# A nanobody against an Anopheles AAA+ ATPase domain-containing protein

The target was an AAA+ ATPase domain-containing protein from Anopheles.

Target sequence: MSLILVTGMPGVGKTTIMRKVSVELRKQNVSVAGFYTEEVRDPQSGDRIGFDVVTFDGQRAPLARTTANHSTNPTVGRYSVWLSEFERLALPALDARNAPENGVLLLDEIGRMELKSRSFQERMKTIVKEVDAGKLRFVATVPLKSAGIDVIERLKRIKGCQTFHVKPSNRDDMYGDVKDAVMRLISS

Starting nanobody (VHH) sequence: EVQLLESGGGEVQPGGSLRLSCAASGFTFSSYMMHWYRQAPGKQREWVSTIFPTGNTYYASSVKGRFTISRDNAKNTLYLQMSSLRAEDTAVYYCAKPERTRRSFVKSLYWGQGTLVTVKP

Modelled complex:
């Protein structure tokens, strides 16, 4: 088994699970590559104004904002996707050639904002091939509504793909279940 | 005294090619990732490409497949080979050096003076 997917509604706790998993992996001396997403709020109003990507080595860049930084930025809902800022940070973070052997690639999230990047889509195609070949240990979050998203459908069809659906009713126990699966993944 | 001096800009027809250079001094060039950025009139500066000390390269979606970043560590020089140029590639191109390799939420960059690339309509 080399592939774990975590799905659920926005805000249900997927990012929290991924960050806790990364902490546990580091305690076990396992290298962690990739990034997670973090919401950004206006410090005065408290309103959510966007999202950042944060690599597990601590670098940060905008993923999306309620304001555009270029007239050609694609949009998802009320957010403009800051493609070049996102791509600068995310693309090296998702390249297995930059990670130590026997590490784990954690990605939060293979989502509609990230998929506005053509370069990210191409990186994901490489990741799918590496996972399918058993050369990459991969843990990712995906949106609950992901039908028709080619890269996600291809990941789900890989033999041994284990998917965890986080709901409000199960989220207290779900971290334990995901953690146990990840520990089995790094043991194989 | 970090210095970054870009050259090679000019006017070109659509579909044409240019090679940009950035002469670097004042730091151990081979130890740092290096970037190209560009800024079109009236727009924010945007990332174009990065090359790591290991030689691994990364490109913005808008330029992937058309631009090639490279470096010559013996000459302390960064390059950007641009091909299949389009009107939207018109911009001032900057090379950039991060202040540090791994630190903090905010990274500072040292910038060159820029070199203008104009793709004629």
């Amino acid at each position: 088994m080399s592939l774990i997917l975590v799905t659920g509604m926005p805000g249900v706790g997927k990012t929290t699970i991924m960050r806790k998993v990364s902490v546990e992996l580091r305690k076990q001396n396992v290298s962690v590559a990739g990034f997670y997403t973090e919401e950004v709020r206006d410090p005065q109003s408290g309103d959510r104004i966007g999202f950042d990507v944060v690599t597990f080595d601590g670098q940060r860049a905008p993923l999306a904002r309620t304001t555009a930084n270029h007239s050609t930025n694609p949009t998802v809902g009320r957010y403009s996707v800051w493609l070049s800022e996102f791509e600068r940070l995310a693309l090296p973070a998702l390249d297995a050639r930059n990670a130590p052997e026997n590490g784990v690639l954690l990605l939060d999230e293979i989502g509609r904002m990230e998929l506005k990047s053509r370069s990210f889509q191409e990186r994901m195609k490489t990741i799918v091939k590496e996972v399918d070949a058993g050369k990459l240990r991969f843990v990712a979050t995906v949106p609950l509504k992901s039908a028709g998203i080619d890269v996600i459908e291809r990941l789900k069809r890989i033999k041994g793909c284990q998917t965890f659906h986080v709901k409000p009713s199960n989220r207290d126990d779900m971290y334990g279940d995901v953690k146990d699966a990840v520990m089995r993944l790094i043991s194989s | 005294e970090v210095q970054l001096l870009e050259s090679g800009g000019g006017e070109v027809q659509p579909g044409g090619s240019l090679r940009l250079s950035c002469a670097a001094s004042g730091f151990t060039f081979s130890s740092y990732m290096m970037h190209w950025y560009r800024q079109a009139p009236g727009k924010q500066r945007e990332w174009v490409s990065t090359i790591f000390p290991t030689g691994n390269t990364y490109y913005a979606s808008s330029v992937k497949g058309r631009f090639t970043i490279s470096r010559d560590n013996a000459k302390n020089t960064l390059y950007l080979q641009m091909s299949s140029l389009r009107a939207e590639d018109t911009a001032v191109y900057y090379c950039a050096k991060p202040e540090r390799t791994r630190r903090s939420f905010v990274k500072s960059l040292y910038w060159g003076q820029g070199t203008l690339v104009t793709v004629k309509p």

Every verdict on binding came from a predicted interface, so structures and outcomes alike were computed, not measured.

## CDR2 and the target's L91–N98 stretch

The substitution N56H in the binder's CDR2 (numbered sequentially along the chain) gave a large predicted loss against the starting design, which served as the baseline. N56 had formed a hydrogen bond with N98, in a loop of the target, whereas the variant could not be placed reliably on the target. Histidine can also form hydrogen bonds, but its larger ring probably presented them in an unsuitable geometry.

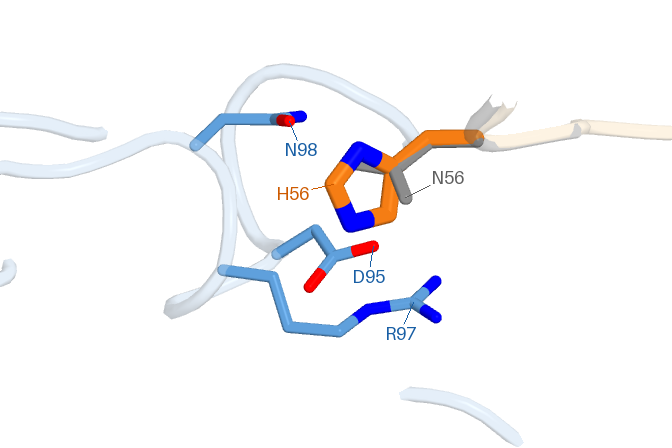
N56H is laid onto the earlier design's pose near target D95, R97 and N98, with the old side chain in gray, the new one in orange and target residues in blue. In every panel, a dashed line is a polar contact in that particular model; the description keeps to bonds found in a majority of the models.

N56S was strongly disfavored by the calculation. Serine kept the position polar, but it is shorter than asparagine and may not have reached target N98. No dependable binding mode emerged. With a larger and a smaller polar residue both faring badly, polarity alone seemed insufficient here.

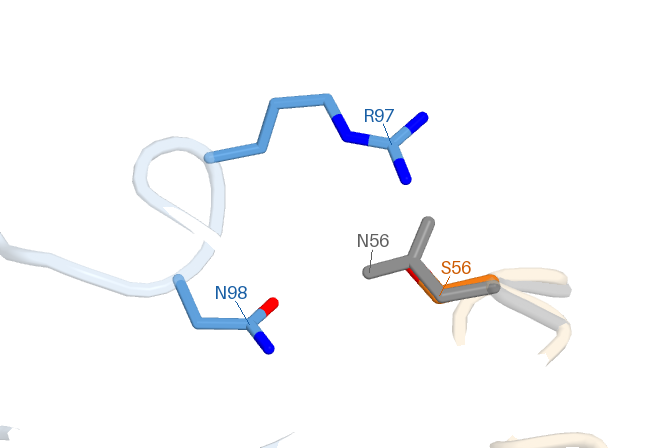
N56S is shown with target R97 and N98.

With Y58R, also in CDR2, the nanobody was expected to be a much weaker binder. Y58 had lain against target L91, P92 and D95 while hydrogen-bonding to D95 and N98. Arginine might seem a natural partner for the aspartate, yet the variant's placement was uncertain. A flexible, charged chain was probably a poor replacement for a flat ring on the nonpolar surface of leucine and proline.

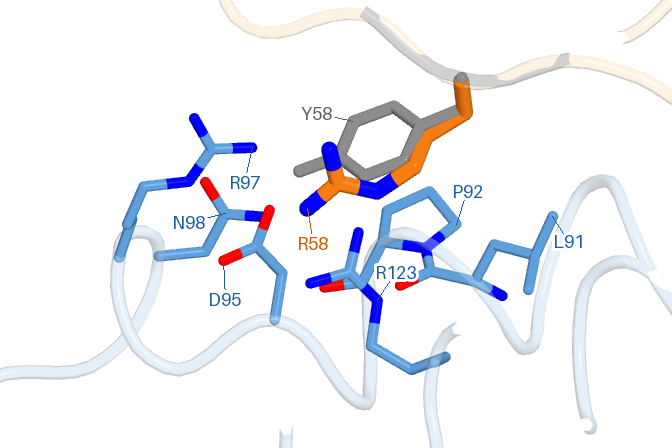
Y58R is laid onto the earlier pose among target residues including L91, P92, D95 and N98.

N56V+S104F brought a predicted loss. Valine removed the amide that had bonded to target N98, and phenylalanine added bulk in CDR3, where S104 had only grazed target Q59. The modelled complex was too uncertain to show what either new residue did, and the starting design remained the baseline.

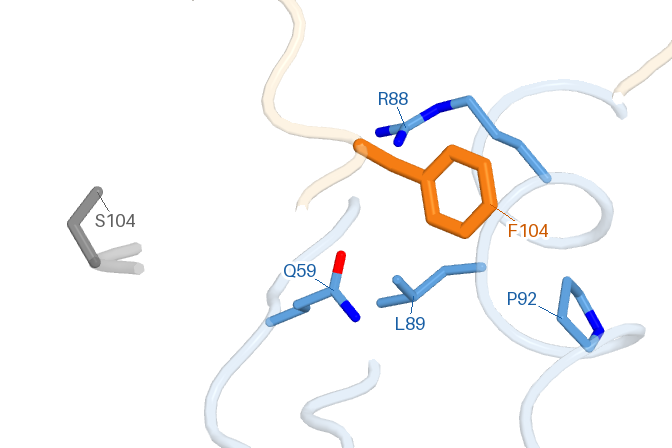
S104F is laid onto the earlier pose beside target Q59, R88, L89 and P92.

## CDR3 and the rim of the interface

S108N, in CDR3, produced a predicted gain and became the baseline. Neither serine nor asparagine made a persistent contact with the target from this position. Elsewhere, binder N56 came to rest against target R97 and binder K64 against target S119, while binder Y37 lost its hydrogen bond to target R88. An indirect effect on loop shape or on the seating of the nanobody was possible, but local contacts did not explain the gain.

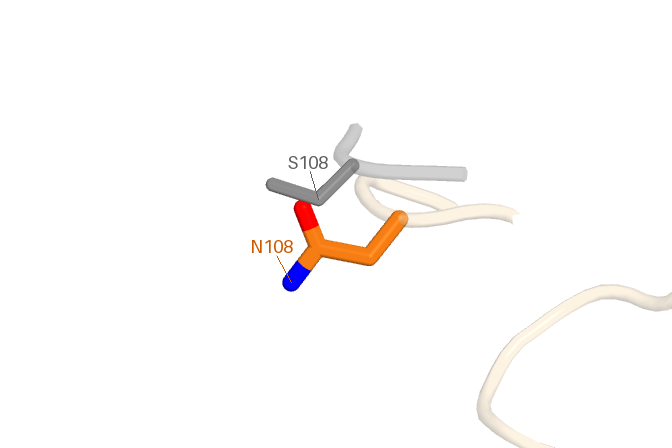
S108N is shown with no target residue near enough to be drawn.

The calculation strongly disfavored P53V+S104P. P53, in CDR2, had no lasting target contact, but in the new baseline binder S104 formed a hydrogen bond with target D57. Proline has neither a hydroxyl nor a backbone NH to donate such a bond. Removing a proline from one loop and adding one to another could also have reshaped both, and the variant had no well-defined pose.

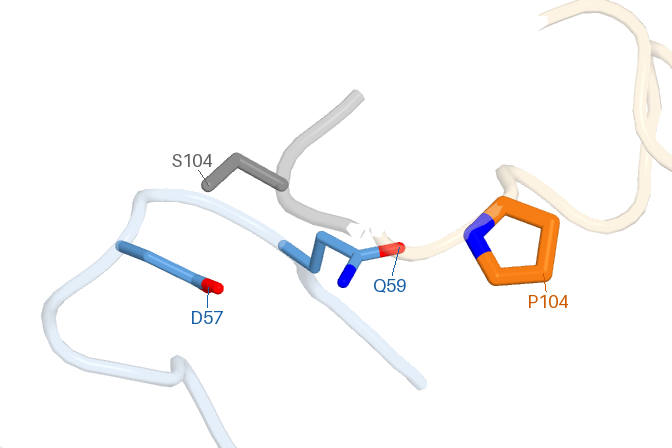
S104P is laid onto the earlier pose next to target D57 and Q59.

## The two loops facing target N98 and Q59

A large predicted loss followed Y58L+R103N. Leucine preserved some of the nonpolar character of binder Y58, but not its flat ring or the hydroxyl suited to bonding with target D95 and N98. R103, in CDR3, had merely brushed target D57 and Q59. The tyrosine was thus the likelier source of the loss, although the substitutions were not separated and the new contacts could not be trusted.

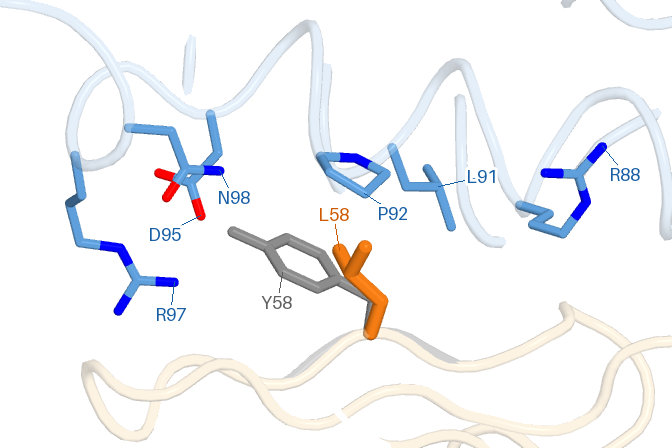
Y58L is laid onto the earlier pose near target residues including L91, P92, D95 and N98.

The variant N56T+F105T was expected to be a weaker binder. In the baseline, N56 hydrogen-bonded to both R97 and N98 of the target and lay against R97, while F105 in CDR3 made only glancing contact with target Q59. The variant's position on the target was unresolved. Threonine's short, branched side chain plausibly could not reproduce the bonds of an amide, though the missing phenyl ring may also have mattered.

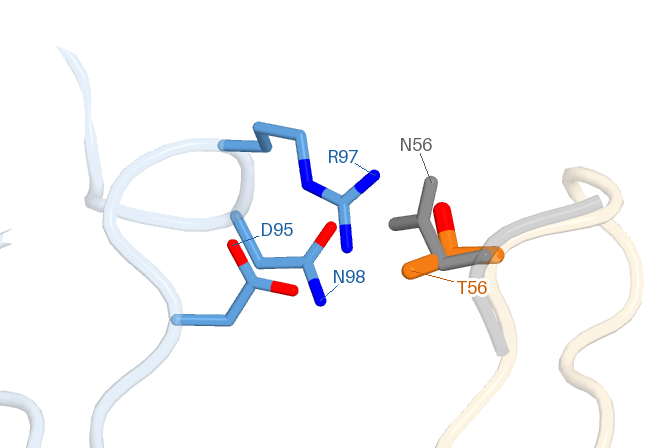
N56T is shown with target D95, R97 and N98.

For N56D+V106I, the predicted loss was large. Binder V106 had scarcely reached target Q59, and isoleucine added just one carbon. Aspartate kept the shape of N56 but exchanged its hydrogen-bond donor for a negative charge. That charge could in principle suit target R97, but it would also lie near target D95. With no reliable pose, repulsion and the missing donor remained possible explanations only.

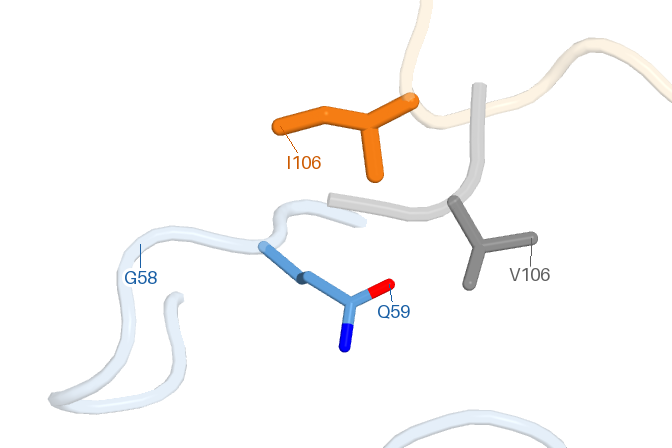
V106I is laid onto the earlier pose beside target G58 and Q59.

Y58V+F105N was heavily disfavored by the calculation. Two aromatic rings left the binder together, one closely engaged with target L91, P92, D95 and N98, the other at the fringe of target Q59. No convincing arrangement of the complex was found. Valine was probably too short to cover the tyrosine's patch, and its side chain could supply no hydrogen bonds.

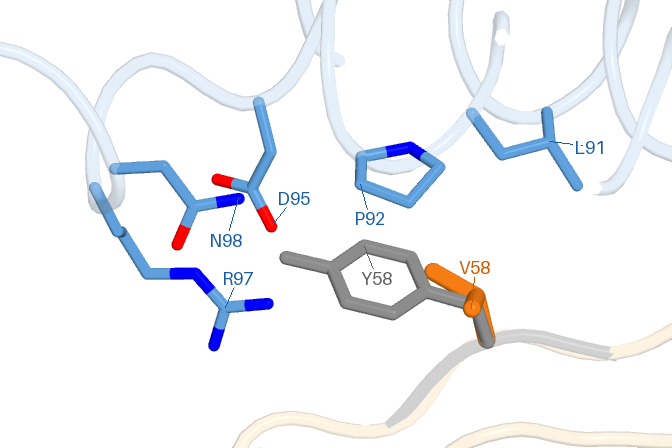
Y58V is laid onto the earlier pose with target L91, P92, D95, R97 and N98.

Y58I alone gave a large predicted loss. It too left the binding mode undefined, and it showed that an aliphatic residue at this position could cause such a loss without a second substitution. The site appeared to need the combination that tyrosine offered: a broad face for target L91 and P92, and a polar tip for D95 and N98.

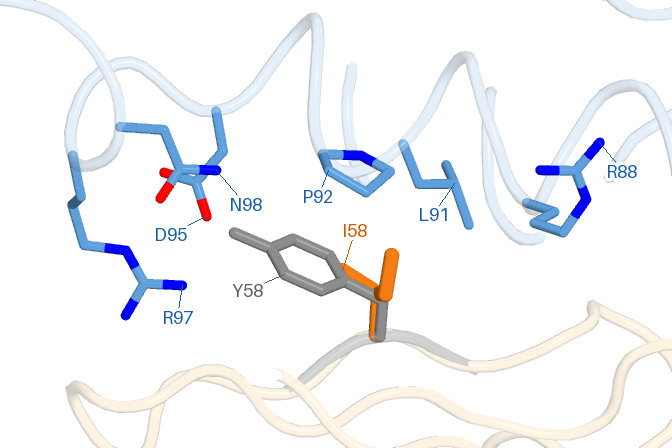
Y58I is laid onto the earlier pose among target residues including L91, P92, D95 and N98.

With N56W+S104R, a much weaker binder was expected. Both substitutions put bulky side chains in place of small hydrogen-bonding ones, N56 having engaged target R97 and N98, and S104 target D57. Crowding or lost bonds at either site could have been responsible, but the model was too uncertain to tell. The baseline still carried only S108N.

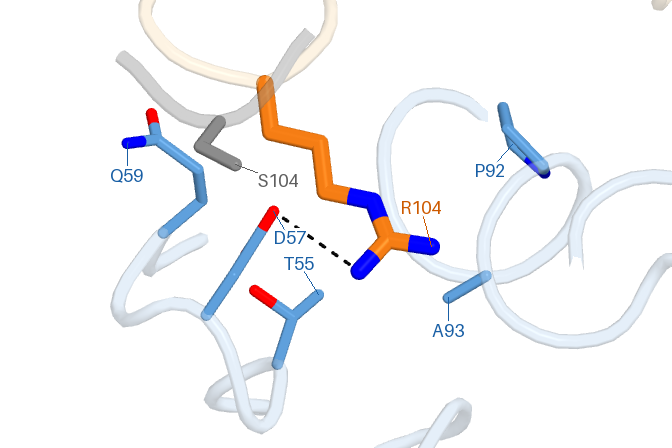
S104R is shown with target T55, D57, Q59, P92 and A93.

## The surface around target P92, R88 and Q59

F52G+V106N gave a large predicted gain, and both substitutions joined S108N in the baseline. F52, in CDR2, had rested on target P92, and glycine made no stable contact in its place. In CDR3, the marginal contact of V106 with target Q59 became a backbone hydrogen bond from N106, and the backbone of binder F105 bonded to Q59 as well. Binder N56 also gained a hydrogen bond to target D95.

Removing the ring may have let the loops settle differently, or asparagine may have favored a CDR3 conformation that turned its backbone toward the target strand carrying Q59. Neither substitution was tried alone, so the gain belonged to the pair.

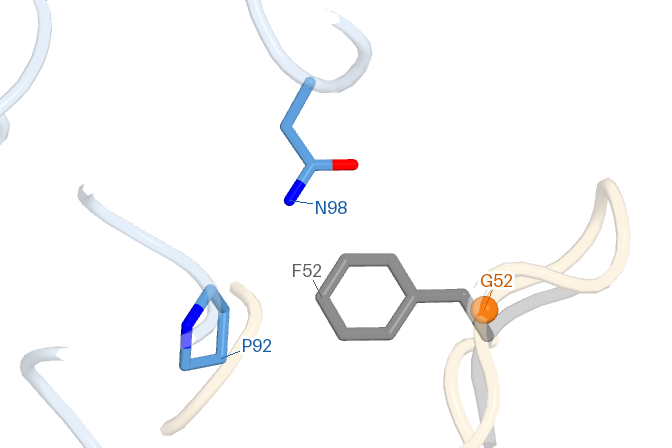
F52G is shown with target P92 and N98.

Against this baseline, N56T+F105Y was strongly disfavored by the calculation. Binder N56 had been bonded to target D95 and R97, and F105 had leaned on target R88 in addition to its backbone bond with Q59. The variant could not be positioned with confidence. Since tyrosine retains both the ring and the backbone groups of phenylalanine, suspicion fell mainly on N56T, although the added hydroxyl could not be cleared.

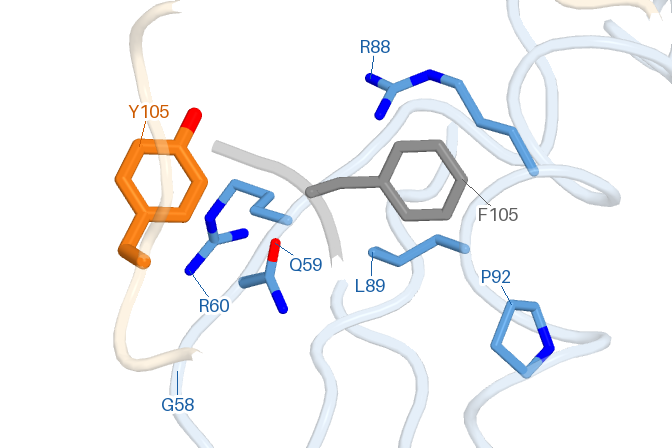
F105Y is laid onto the earlier pose near target residues including Q59, R88 and P92.

P53V+K107I resulted in a predicted loss. Neither original residue had held a steady contact with the target. V53 made none either, and I107 only skimmed target R88, but the backbone hydrogen bond between binder F105 and target Q59 disappeared. This suggested that residues with no direct contact could still help to hold a loop in place.

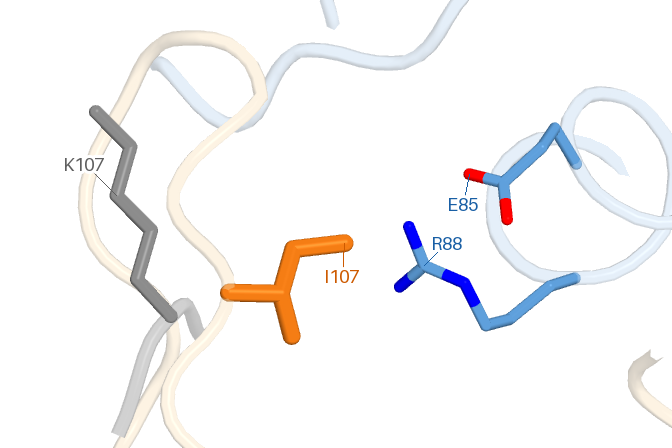
K107I is shown with target E85 and R88.

The CDR3 variant R102K+N106R was expected to be a far weaker binder. Position 102 had no persistent target contact before or after, whereas R106 lost the backbone bond that N106 had made with target Q59. Binder F105 also lost its bond to Q59 and gained contact with target G58, and framework W47 ceased to lie against target L91. N106R was the more drastic substitution and the likelier cause, perhaps by displacing the CDR3 backbone, but it was not tested alone.

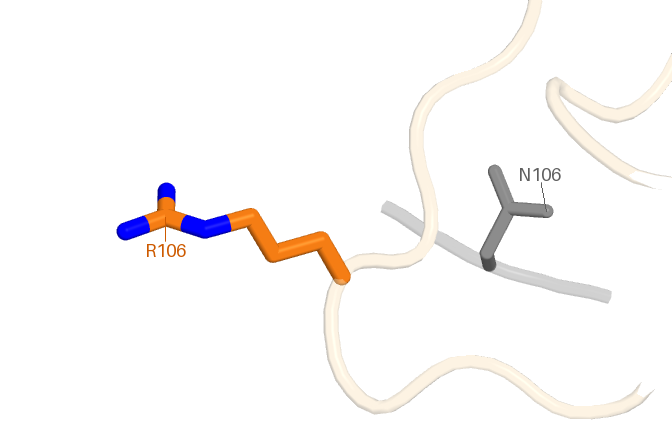
N106R is shown with the old binder laid onto the new pose and no target residue close enough to be drawn.

M33F+F105D was favored by the calculation and was carried into the baseline. In CDR1, position 33 exchanged a faint contact with target P92 for an equally faint one with target N98. D105 kept the backbone hydrogen bond to target Q59 and lay against that residue, where F105 had lain against target R88. A small polar side chain may have suited the glutamine, and a negative charge the nearby arginine, but no salt bridge was seen and the share due to M33F was unknown.

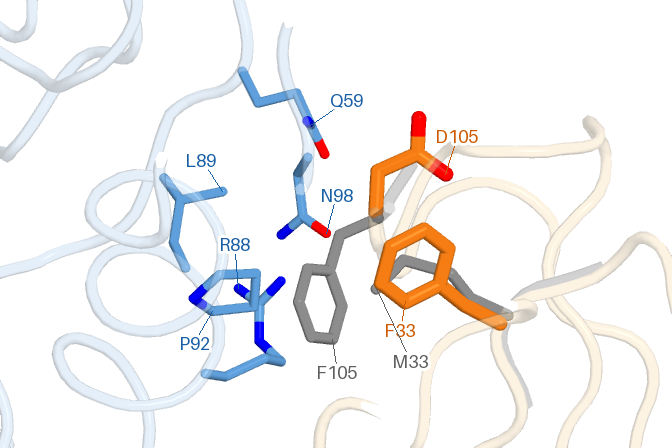
F105D and M33F are shown with target Q59, R88, L89, P92 and N98.

## CDR2 between target R97 and S119

N56F+Y59F led to a large predicted loss, leaving the baseline unchanged. F56 still lay against target R97, but the hydrogen bonds that N56 had made to target D95 and R97 were gone. Binder F59 retained the backbone bond to target S119, which does not involve the tyrosine hydroxyl. The contacts therefore pointed to position 56, where packing apparently could not make up for lost polar interactions.

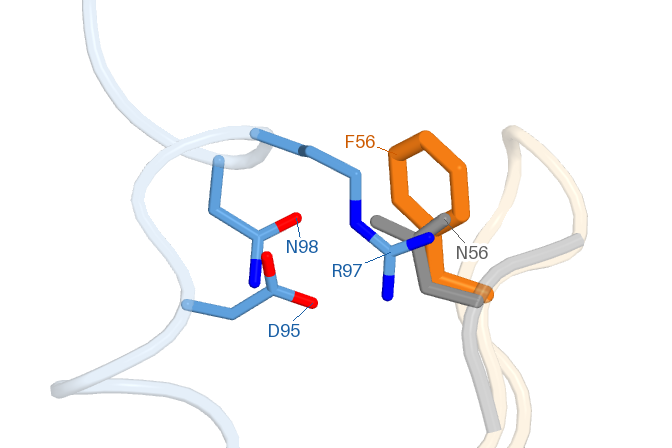
N56F is shown with target D95, R97 and N98.

## The interface as a whole

The best design carried M33F+F52G+F105D+V106N+S108N and was expected to be a much stronger binder than the starting nanobody, with a confidently predicted interface.

Final sequence: EVQLLESGGGEVQPGGSLRLSCAASGFTFSSYFMHWYRQAPGKQREWVSTIGPTGNTYYASSVKGRFTISRDNAKNTLYLQMSSLRAEDTAVYYCAKPERTRRSDNKNLYWGQGTLVTVKP

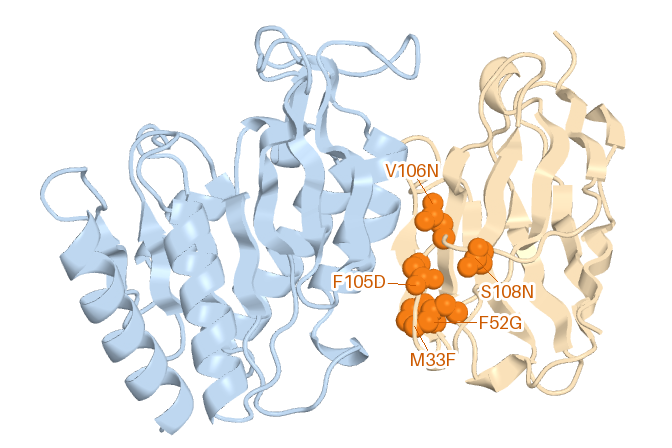
The whole final complex is shown with the target in pale blue, the binder in pale orange and the side chains that differ from the start as orange spheres.

The predictions most consistently favored keeping two CDR2 residues. Binder Y58 supplied a ring for target L91 and P92 together with hydrogen bonds to D95 and N98, and binder N56 supplied a compact, neutral amide that ended up bonded to target D95 and R97. Every variant that replaced either was disfavored.

A second group of contacts came largely from the framework. Binder W47 lay against target E87 and R88 and bonded through its backbone to S84, while binder S61 hydrogen-bonded to target E87, R118 and S119. Binder E46 bonded to target H70, binder K64 engaged target R118, S119 and E122, and the backbone of CDR2 residue Y59 bonded to target S119. The framework positions were never varied, so their importance rested on the modelled contacts alone.

In CDR3, the predictions favored a loop whose backbone could hydrogen-bond to target Q59. The best design had small polar residues there, with S104 against target P92, D105 at target Q59 and N106 bonded to target R88. Binder N108 helped without a steady contact, while G52 was favored only as tested with N106, and F33 with D105.

The calculations argued against arginine or aliphatic residues at binder position 58, and against smaller, branched, acidic or aromatic replacements at 56. Less certainly, because these came only in pairs, they also argued against proline or bulky residues at 104, arginine at 106 and valine in place of P53.